# Designing a minibinder for an Aureimonas HPt domain

The target is an HPt domain-containing protein from Aureimonas.

Target sequence: MNQRRRVLDRQSGETAEAARPSRARPIDLVHLAGQTLGDRALEREILGLMAIQVEQCSARLGTANDGERRSLAHAIKGAARNIGAFALADRAEVSENHPGDSLATASLLAEMQRTGAFIRTLLG

Starting binder: SFFKKYRPLLFLIEFLIEILPDNEKKKKYFKKMAKKFKDSPDGDEDDLEAMLKIFVKELKKYLKENKEEKEKEE

Here is the predicted structure of the unmutated complex.
Amino acid sequence: MNQRRRVLDRQSGETAEAARPSRARPIDLVHLAGQTLGDRALEREILGLMAIQVEQCSARLGTANDGERRSLAHAIKGAARNIGAFALADRAEVSENHPGDSLATASLLAEMQRTGAFIRTLLG
Amino acid sequence: SFFKKYRPLLFLIEFLIEILPDNEKKKKYFKKMAKKFKDSPDGDEDDLEAMLKIFVKELKKYLKENKEEKEKEE
Repeated sequence: MNQRRRVLDRQSGETAEAARPSRARPIDLVHLAGQTLGDRALEREILGLMAIQVEQCSARLGTANDGERRSLAHAIKGAARNIGAFALADRAEVSENHPGDSLATASLLAEMQRTGAFIRTLLG
Repeated sequence: SFFKKYRPLLFLIEFLIEILPDNEKKKKYFKKMAKKFKDSPDGDEDDLEAMLKIFVKELKKYLKENKEEKEKEE
């Protein structure tokens, strides 16, 4: 994010082209709250398991063959969409469709790292 | 209801089980446990929540132990 870090929507200033609030942060927390009916303890449990999944998948993607990448990307895509990590899901979908594309894999890994870091900040 | 509220967690657990690195006996165990939640729609909601919390704790413990083993291999 280059020097932006300010007001997210409306005007330029930071990431005007970044997804509207739902993508400026790795996880759309409003979406997650809707999925869990506002149960905060459940949300924290889901986020904790997602962090573990991101870590496990990230470690395996580094040595995965194309078949494994497709399978890992598929798992990541499903989990990410369910919890509201839509940028992560988009990257996972690209890798699922193009498992041999190293640029897609690198983009997926970067978003996984961003999502995991965000979760650790939330859980504290 | 239990299934509506916990659906995202159960979904995530299923994907975690599918990506477990090897140990097929552990995969079968976790798959069997996850299936019980899907097949027990009429169960007591409080009992199902208690069982789910225990199951998640077991899964987390297994994942932590598995990670520590990988970091020690040579």

Everything we say about binding, structures and outcomes alike, comes from computer prediction rather than measurement.

## 1. Y6F + L12F + L16F + K67L

We begin with four replacements. The binder's Tyr6 rests on target Leu42, Leu12 on Ile46 and Met50, and Leu16 on Leu49 and Gln53, while Lys67 forms a salt bridge with Glu55.

What follows is a predicted impairment of binding, so we keep the starting design. No reliable pose emerges. Losing the salt bridge could matter, as could crowding from the new rings, but we cannot separate the effects.

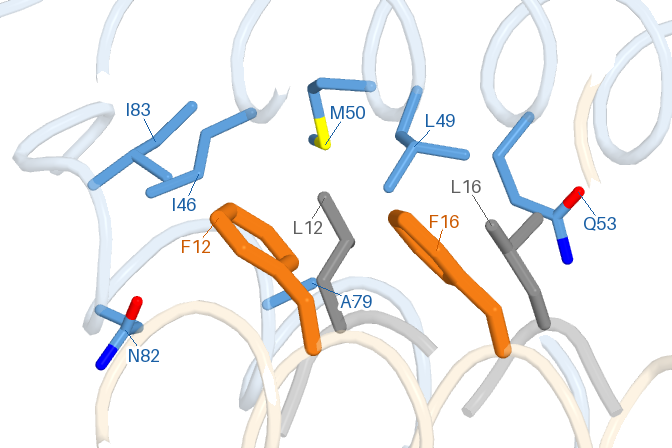
L12F and L16F are shown near target Ile46, Leu49, Met50 and Gln53, with old side chains gray, new ones orange and target residues blue. Dashes in these pictures mark polar contacts in a single prediction; only those that persist from model to model count as bonds in the text.

## 2. I19V

In the binder's first helix, Ile19 touches target Gln53, Cys57 and Leu72, and its backbone hydrogen-bonds to Arg60.

Shortened to valine, the binder is predicted to bind about as avidly as the best design so far, which stays. Val19 gives up Gln53 but keeps the rest, and binder Pro8 gains a backbone hydrogen bond to target Asn82. The extra carbon appears dispensable.

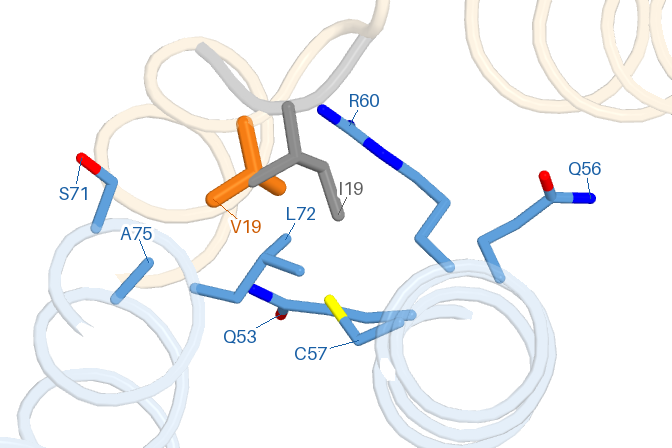
I19V is shown with target Gln53, Cys57, Arg60 and Leu72.

## 3. K5L + L9M + L12W + F15W

All four positions lie in helix 1. Binder Lys5 pairs with target Asp39 and touches Leu42, Leu9 meets Leu42 and Ile46, Leu12 meets Ile46 and Met50, and Phe15 covers Ala75 and Gly78.

We would expect this candidate to bind far more weakly, and we drop it. Its placement is uncertain. Perhaps the tryptophans are too bulky, though a salt bridge partner disappears too.

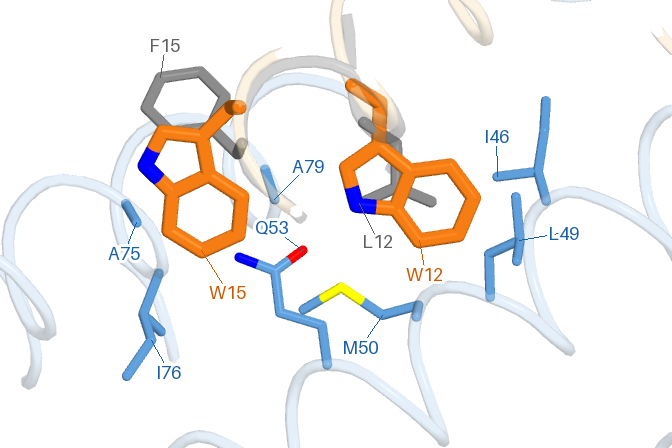
L12W and F15W are laid onto the earlier design's pose, near target Ile46, Met50, Ala75 and Ala79.

## 4. P8R

Now take the binder's Pro8, which sits in helix 1 against target Gln35.

With arginine here, predicted affinity declines sharply, and proline stays. There is no trustworthy pose to inspect, but a long, charged side chain may be hard to accommodate where compact proline fits.

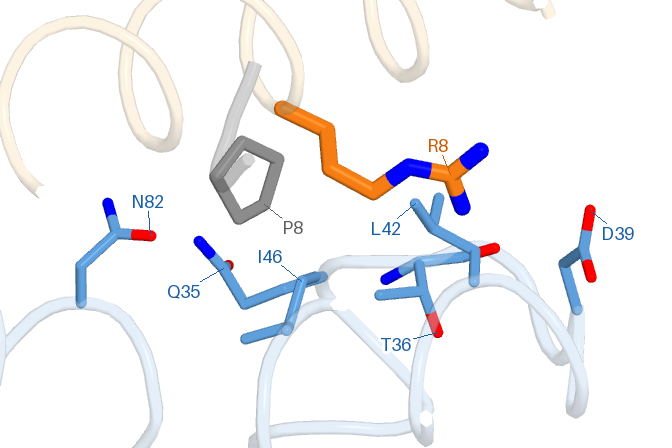
P8R is laid onto the earlier design's pose, near target Gln35, Thr36 and Asn82.

## 5. L63M

Over in helix 3, binder Leu63 leans on target Ile52.

Changing it to methionine has essentially no net effect on predicted binding, so we retain leucine. Met63 keeps Ile52 and also reaches Gln56. One flexible, nonpolar side chain seems to stand in for another, and the added contact brings no evident reward.

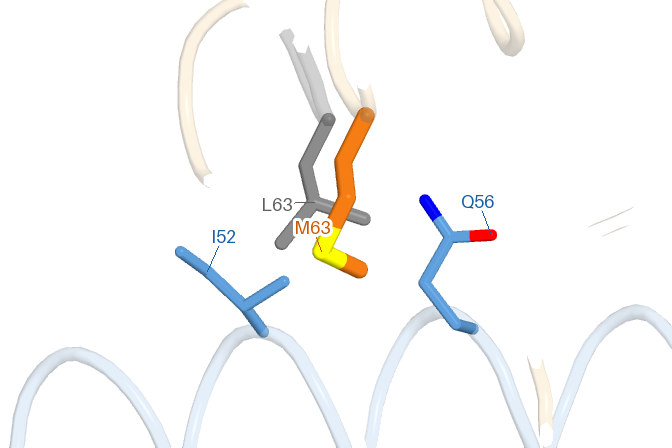
L63M is shown beside target Ile52 and Gln56.

## 6. K5L

Here we have K5L alone. The binder's Lys5 lies against target Asp39 and Leu42, forming a salt bridge with the aspartate.

This candidate is predicted to bind less avidly than the best design so far, and we set it aside. Its pose is unresolved. Leucine could still offer a greasy surface to Leu42, but it cannot complement Asp39, so the missing charge is a plausible cause.

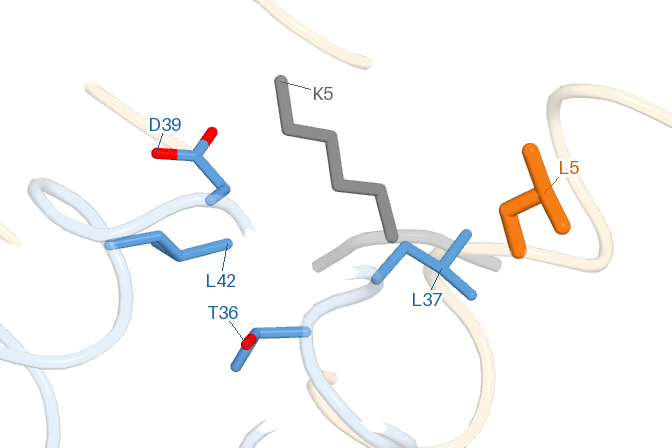
K5L is shown with target Leu37, Asp39 and Leu42.

## 7. L16M

Binder Leu16, in helix 1, contacts target Leu49 and Gln53.

We would expect the methionine version to bind about as tightly as the best design so far, which we keep. Met16 touches the same residues, presumably because it has a similar size and is also nonpolar.

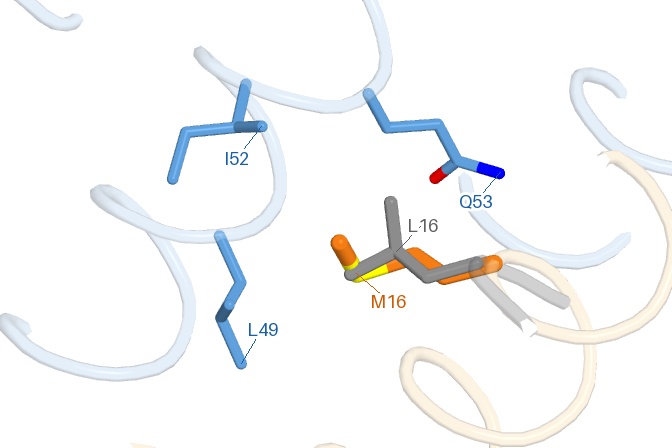
L16M is shown with target Leu49, Ile52 and Gln53.

## 8. L9M + L12R + P21A + K60G

Binder Leu9 and Leu12 cover target Leu42, Ile46 and Met50. Pro21, in a loop, only grazes Arg60, while Lys60 in helix 3 pairs with Glu45 and rests on Leu49.

Predicted affinity falls steeply, with no dependable pose, and we discard the candidate. Arginine brings a charge to a hydrophobic patch, and glycine removes a salt bridge and may loosen the helix. Either could be responsible.

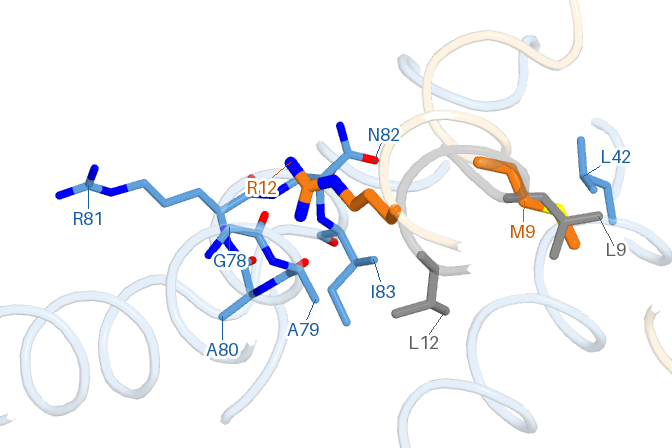
L12R and L9M are laid onto the earlier design's pose, near target Leu42, Ala79, Asn82 and Ile83.

## 9. L9F + I19Q + V56Q + K67E

Binder Leu9 touches target Leu42 and Ile46. Ile19 meets Gln53, Cys57 and Leu72, with its backbone bonded to Arg60. Val56 sits against Glu45 and Leu49, and Lys67 pairs with Glu55.

These replacements impair predicted binding, and none is kept. We have no convincing pose, but the chemistry offers suspects: nonpolar contact residues turn polar, and Glu67 would face a like charge on target Glu55.

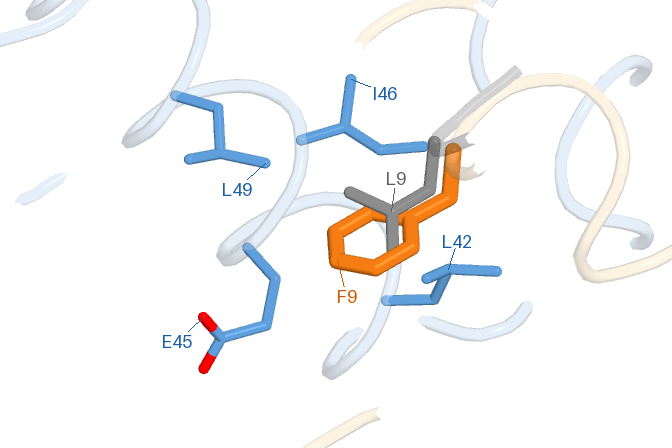
L9F is shown with target Leu42, Glu45, Ile46 and Leu49.

## 10. P8K + L16V + L20M + L63Y

The binder's Pro8 contacts target Gln35, Leu16 contacts Leu49 and Gln53, and Leu63 contacts Ile52. Leu20 just brushes Arg60.

The candidate should, by prediction, bind less avidly than the best design so far, so we pass over it. Its position on the target is unclear. Lysine at position 8 recalls the long, charged arginine we saw there, although the other replacements may contribute.

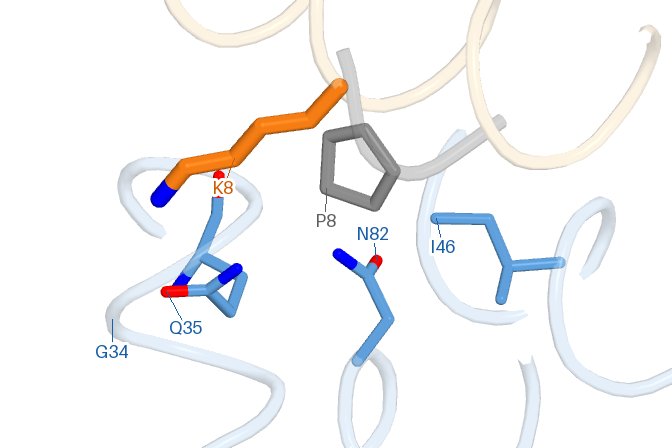
P8K is laid onto the earlier design's pose, near target Gln35, Ile46 and Asn82.

## 11. F11Q + L12F + P21E + L63F

Binder Phe11 lies over target Gly78, Ala79 and Asn82, and Leu12 over Ile46 and Met50. Pro21 skims Arg60, and Leu63 rests on Ile52.

We would expect this candidate to bind more tightly, and it becomes the best design so far, with all four replacements carried forward.

Phe12 keeps target Ile46 and Met50 and adds Leu49, Ala79 and Ile83. Gln11 only grazes Asn82, Glu21 has no stable partner, and Phe63 lightly touches Leu49, Ile52 and Gln56. Binder Lys5 no longer rests on Asp39.

It is tempting to credit the ring at position 12 with filling a hydrophobic hollow. But L12F was also in our first candidate, so its company evidently matters, and nothing isolates its contribution.

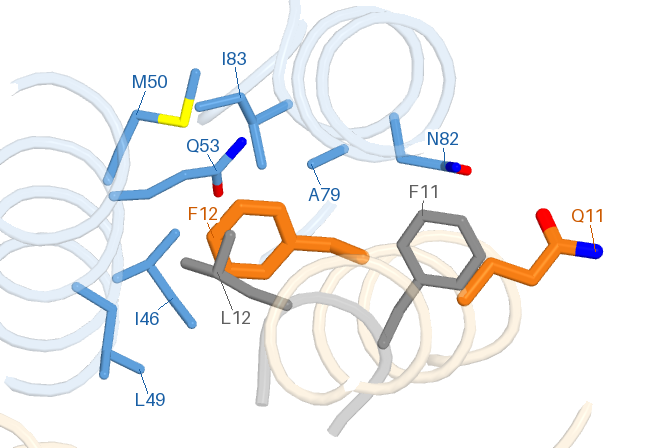
L12F and F11Q are shown with target Ile46, Leu49, Met50, Ala79, Asn82 and Ile83.

## 12. L9E + F12Y + L16I + L20Y

In this updated binder, Leu9 touches target Leu42 and Ile46, and Phe12 sits among Ile46, Leu49, Met50, Ala79 and Ile83. Leu16 meets Leu49, and Leu20 meets Gln53 and Gln56.

Predicted affinity drops a long way, and we keep none of these replacements. No firm pose is found. A carboxylate at position 9 and a hydroxyl at 12 would both face nonpolar surface, where shedding their water is probably costly.

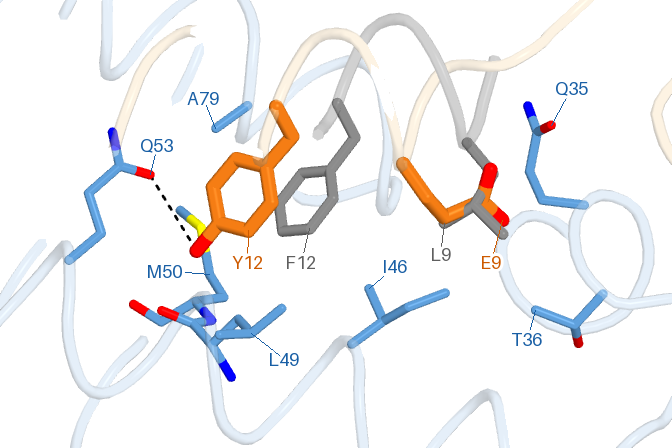
F12Y and L9E are shown with target Ile46, Leu49, Met50 and Ala79.

## 13. K5Y

We return to binder Lys5, which now lies against Leu37 in a target loop.

Changing it to tyrosine greatly impairs predicted binding, so lysine remains. Tyr5 still touches Leu37. Elsewhere, binder Phe12 trades target Leu49 for Asn82, Glu21 reaches Arg60, and Phe63 settles on Leu49. These shifts do not explain so large a loss, though both leucine and tyrosine remove this position's positive charge.

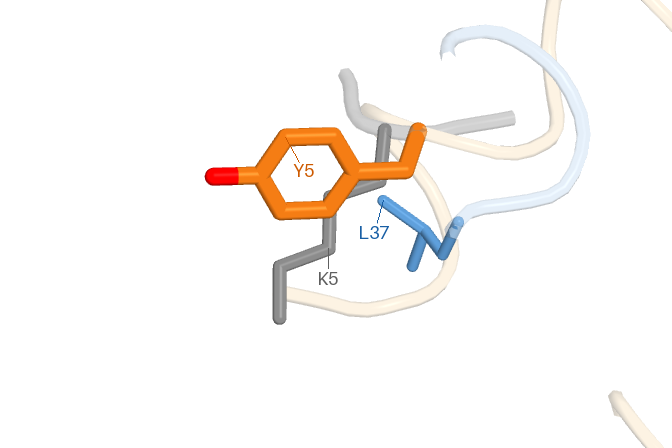
K5Y is shown beside target Leu37.

## 14. P8G

Binder Pro8 is still resting on target Gln35.

With glycine in its place, the binder is predicted to bind far more avidly, and we adopt it as the best design so far. Yet Gly8 only brushes Gln35 and Asn82, so added contact is not the explanation. Removing the ring may let helix 1 seat more comfortably, and it restores a backbone NH. A need for little bulk would also fit the arginine and lysine results.

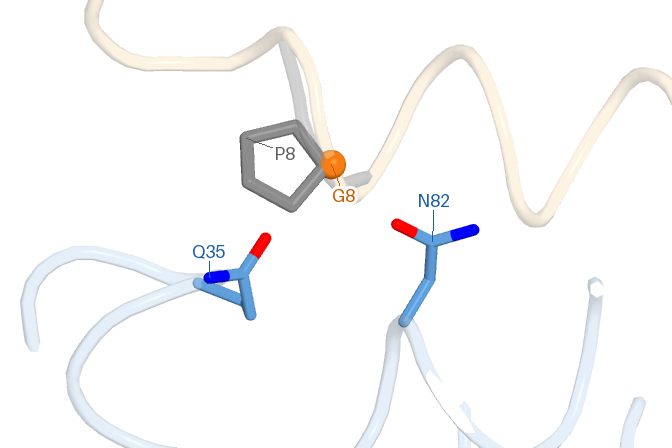
P8G is shown with target Gln35 and Asn82.

## 15. Y6I + K57N + K64I + K70Q

Binder Tyr6 now contacts target Leu37. Along helix 3, Lys57 lies against Glu45, while Lys64 and Lys70 make glancing contact with Ile52 and Gln56, respectively.

We would expect much weaker binding than for the best design so far, which stands. The pose is indeterminate. Stripping three lysines may reduce attraction to target Glu45 and Glu55, but losing the tyrosine could matter as well.

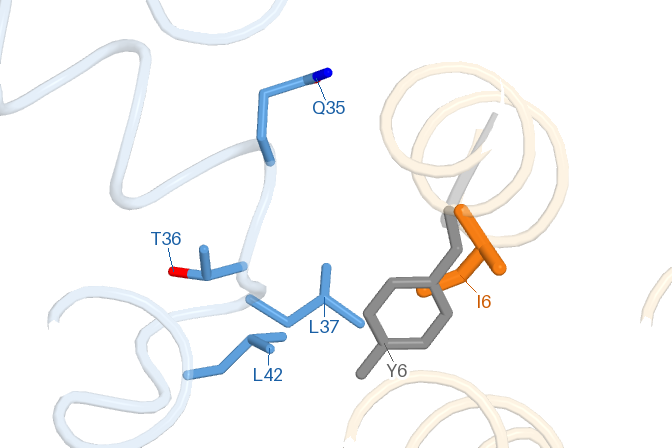
Y6I is shown with target Gln35, Thr36, Leu37 and Leu42.

## 16. L16I + L20F + V56I + L59I

Binder Leu16 touches target Leu49 and Gln53, and Leu20 touches Ile52, Gln53 and Gln56. Val56 meets Leu42, Glu45 and Ile46, while Leu59 hardly reaches Leu49.

Predicted affinity declines greatly, and we leave this candidate behind. Ile16 keeps its partners and Ile59 rests on Leu49, but Phe20 has no lasting contact and Ile56 loses Leu42. Binder Ile19 also leaves target Ile76, and Lys60 stops leaning on Glu45.

New contacts from binder Tyr6 and Leu9, and the parting of binder Glu71 from like-charged target Glu55, apparently do not compensate. Every replacement is nonpolar, which suggests that shape matters here.

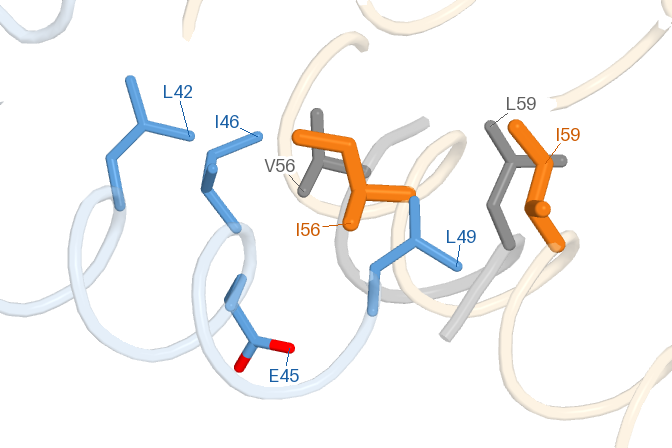
V56I and L59I are shown with target Leu42, Glu45, Ile46 and Leu49.

## What the predictions favor

Our best design overall is candidate 14, carrying P8G + F11Q + L12F + P21E + L63F. It has a confidently modelled interface and is predicted to bind far better than the starting binder.

Final binder: SFFKKYRGLLQFIEFLIEILEDNEKKKKYFKKMAKKFKDSPDGDEDDLEAMLKIFVKELKKYFKENKEEKEKEE

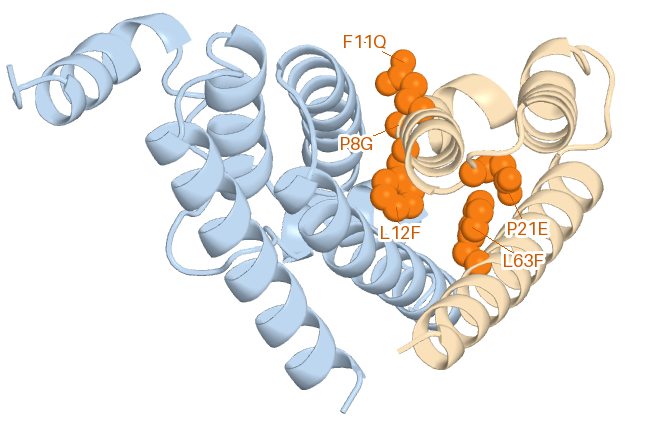
The whole final complex is shown with the target pale blue, the binder pale orange and side chains that differ from the start as orange spheres.

The predictions favor a nonpolar face on binder helix 1. Leu9 covers target Leu42 and Ile46, Phe12 nestles among Ile46, Leu49, Met50, Ala79 and Ile83, and Phe15 lies over Ala75, Gly78 and Ala79. Leu16, Ile19 and Leu20 continue this face around target Gln53, while Val56 and Phe63 add packing from helix 3. In the starting design, methionine at 16 or 63 and valine at 19 are each tolerated.

Around that core, the models place complementary charges: binder Asp22 with target Arg60, Lys53 with Asp39, Lys60 with Glu45, and Lys67 with Glu55. None of these pairs was tested alone.

The clearest lessons come from single replacements: the predictions favor glycine over proline or arginine at binder position 8, and lysine over leucine or tyrosine at 5. More tentatively, because these changes came in groups, they argue against putting polar groups or tryptophans on the nonpolar face, and against stripping lysines from helix 3.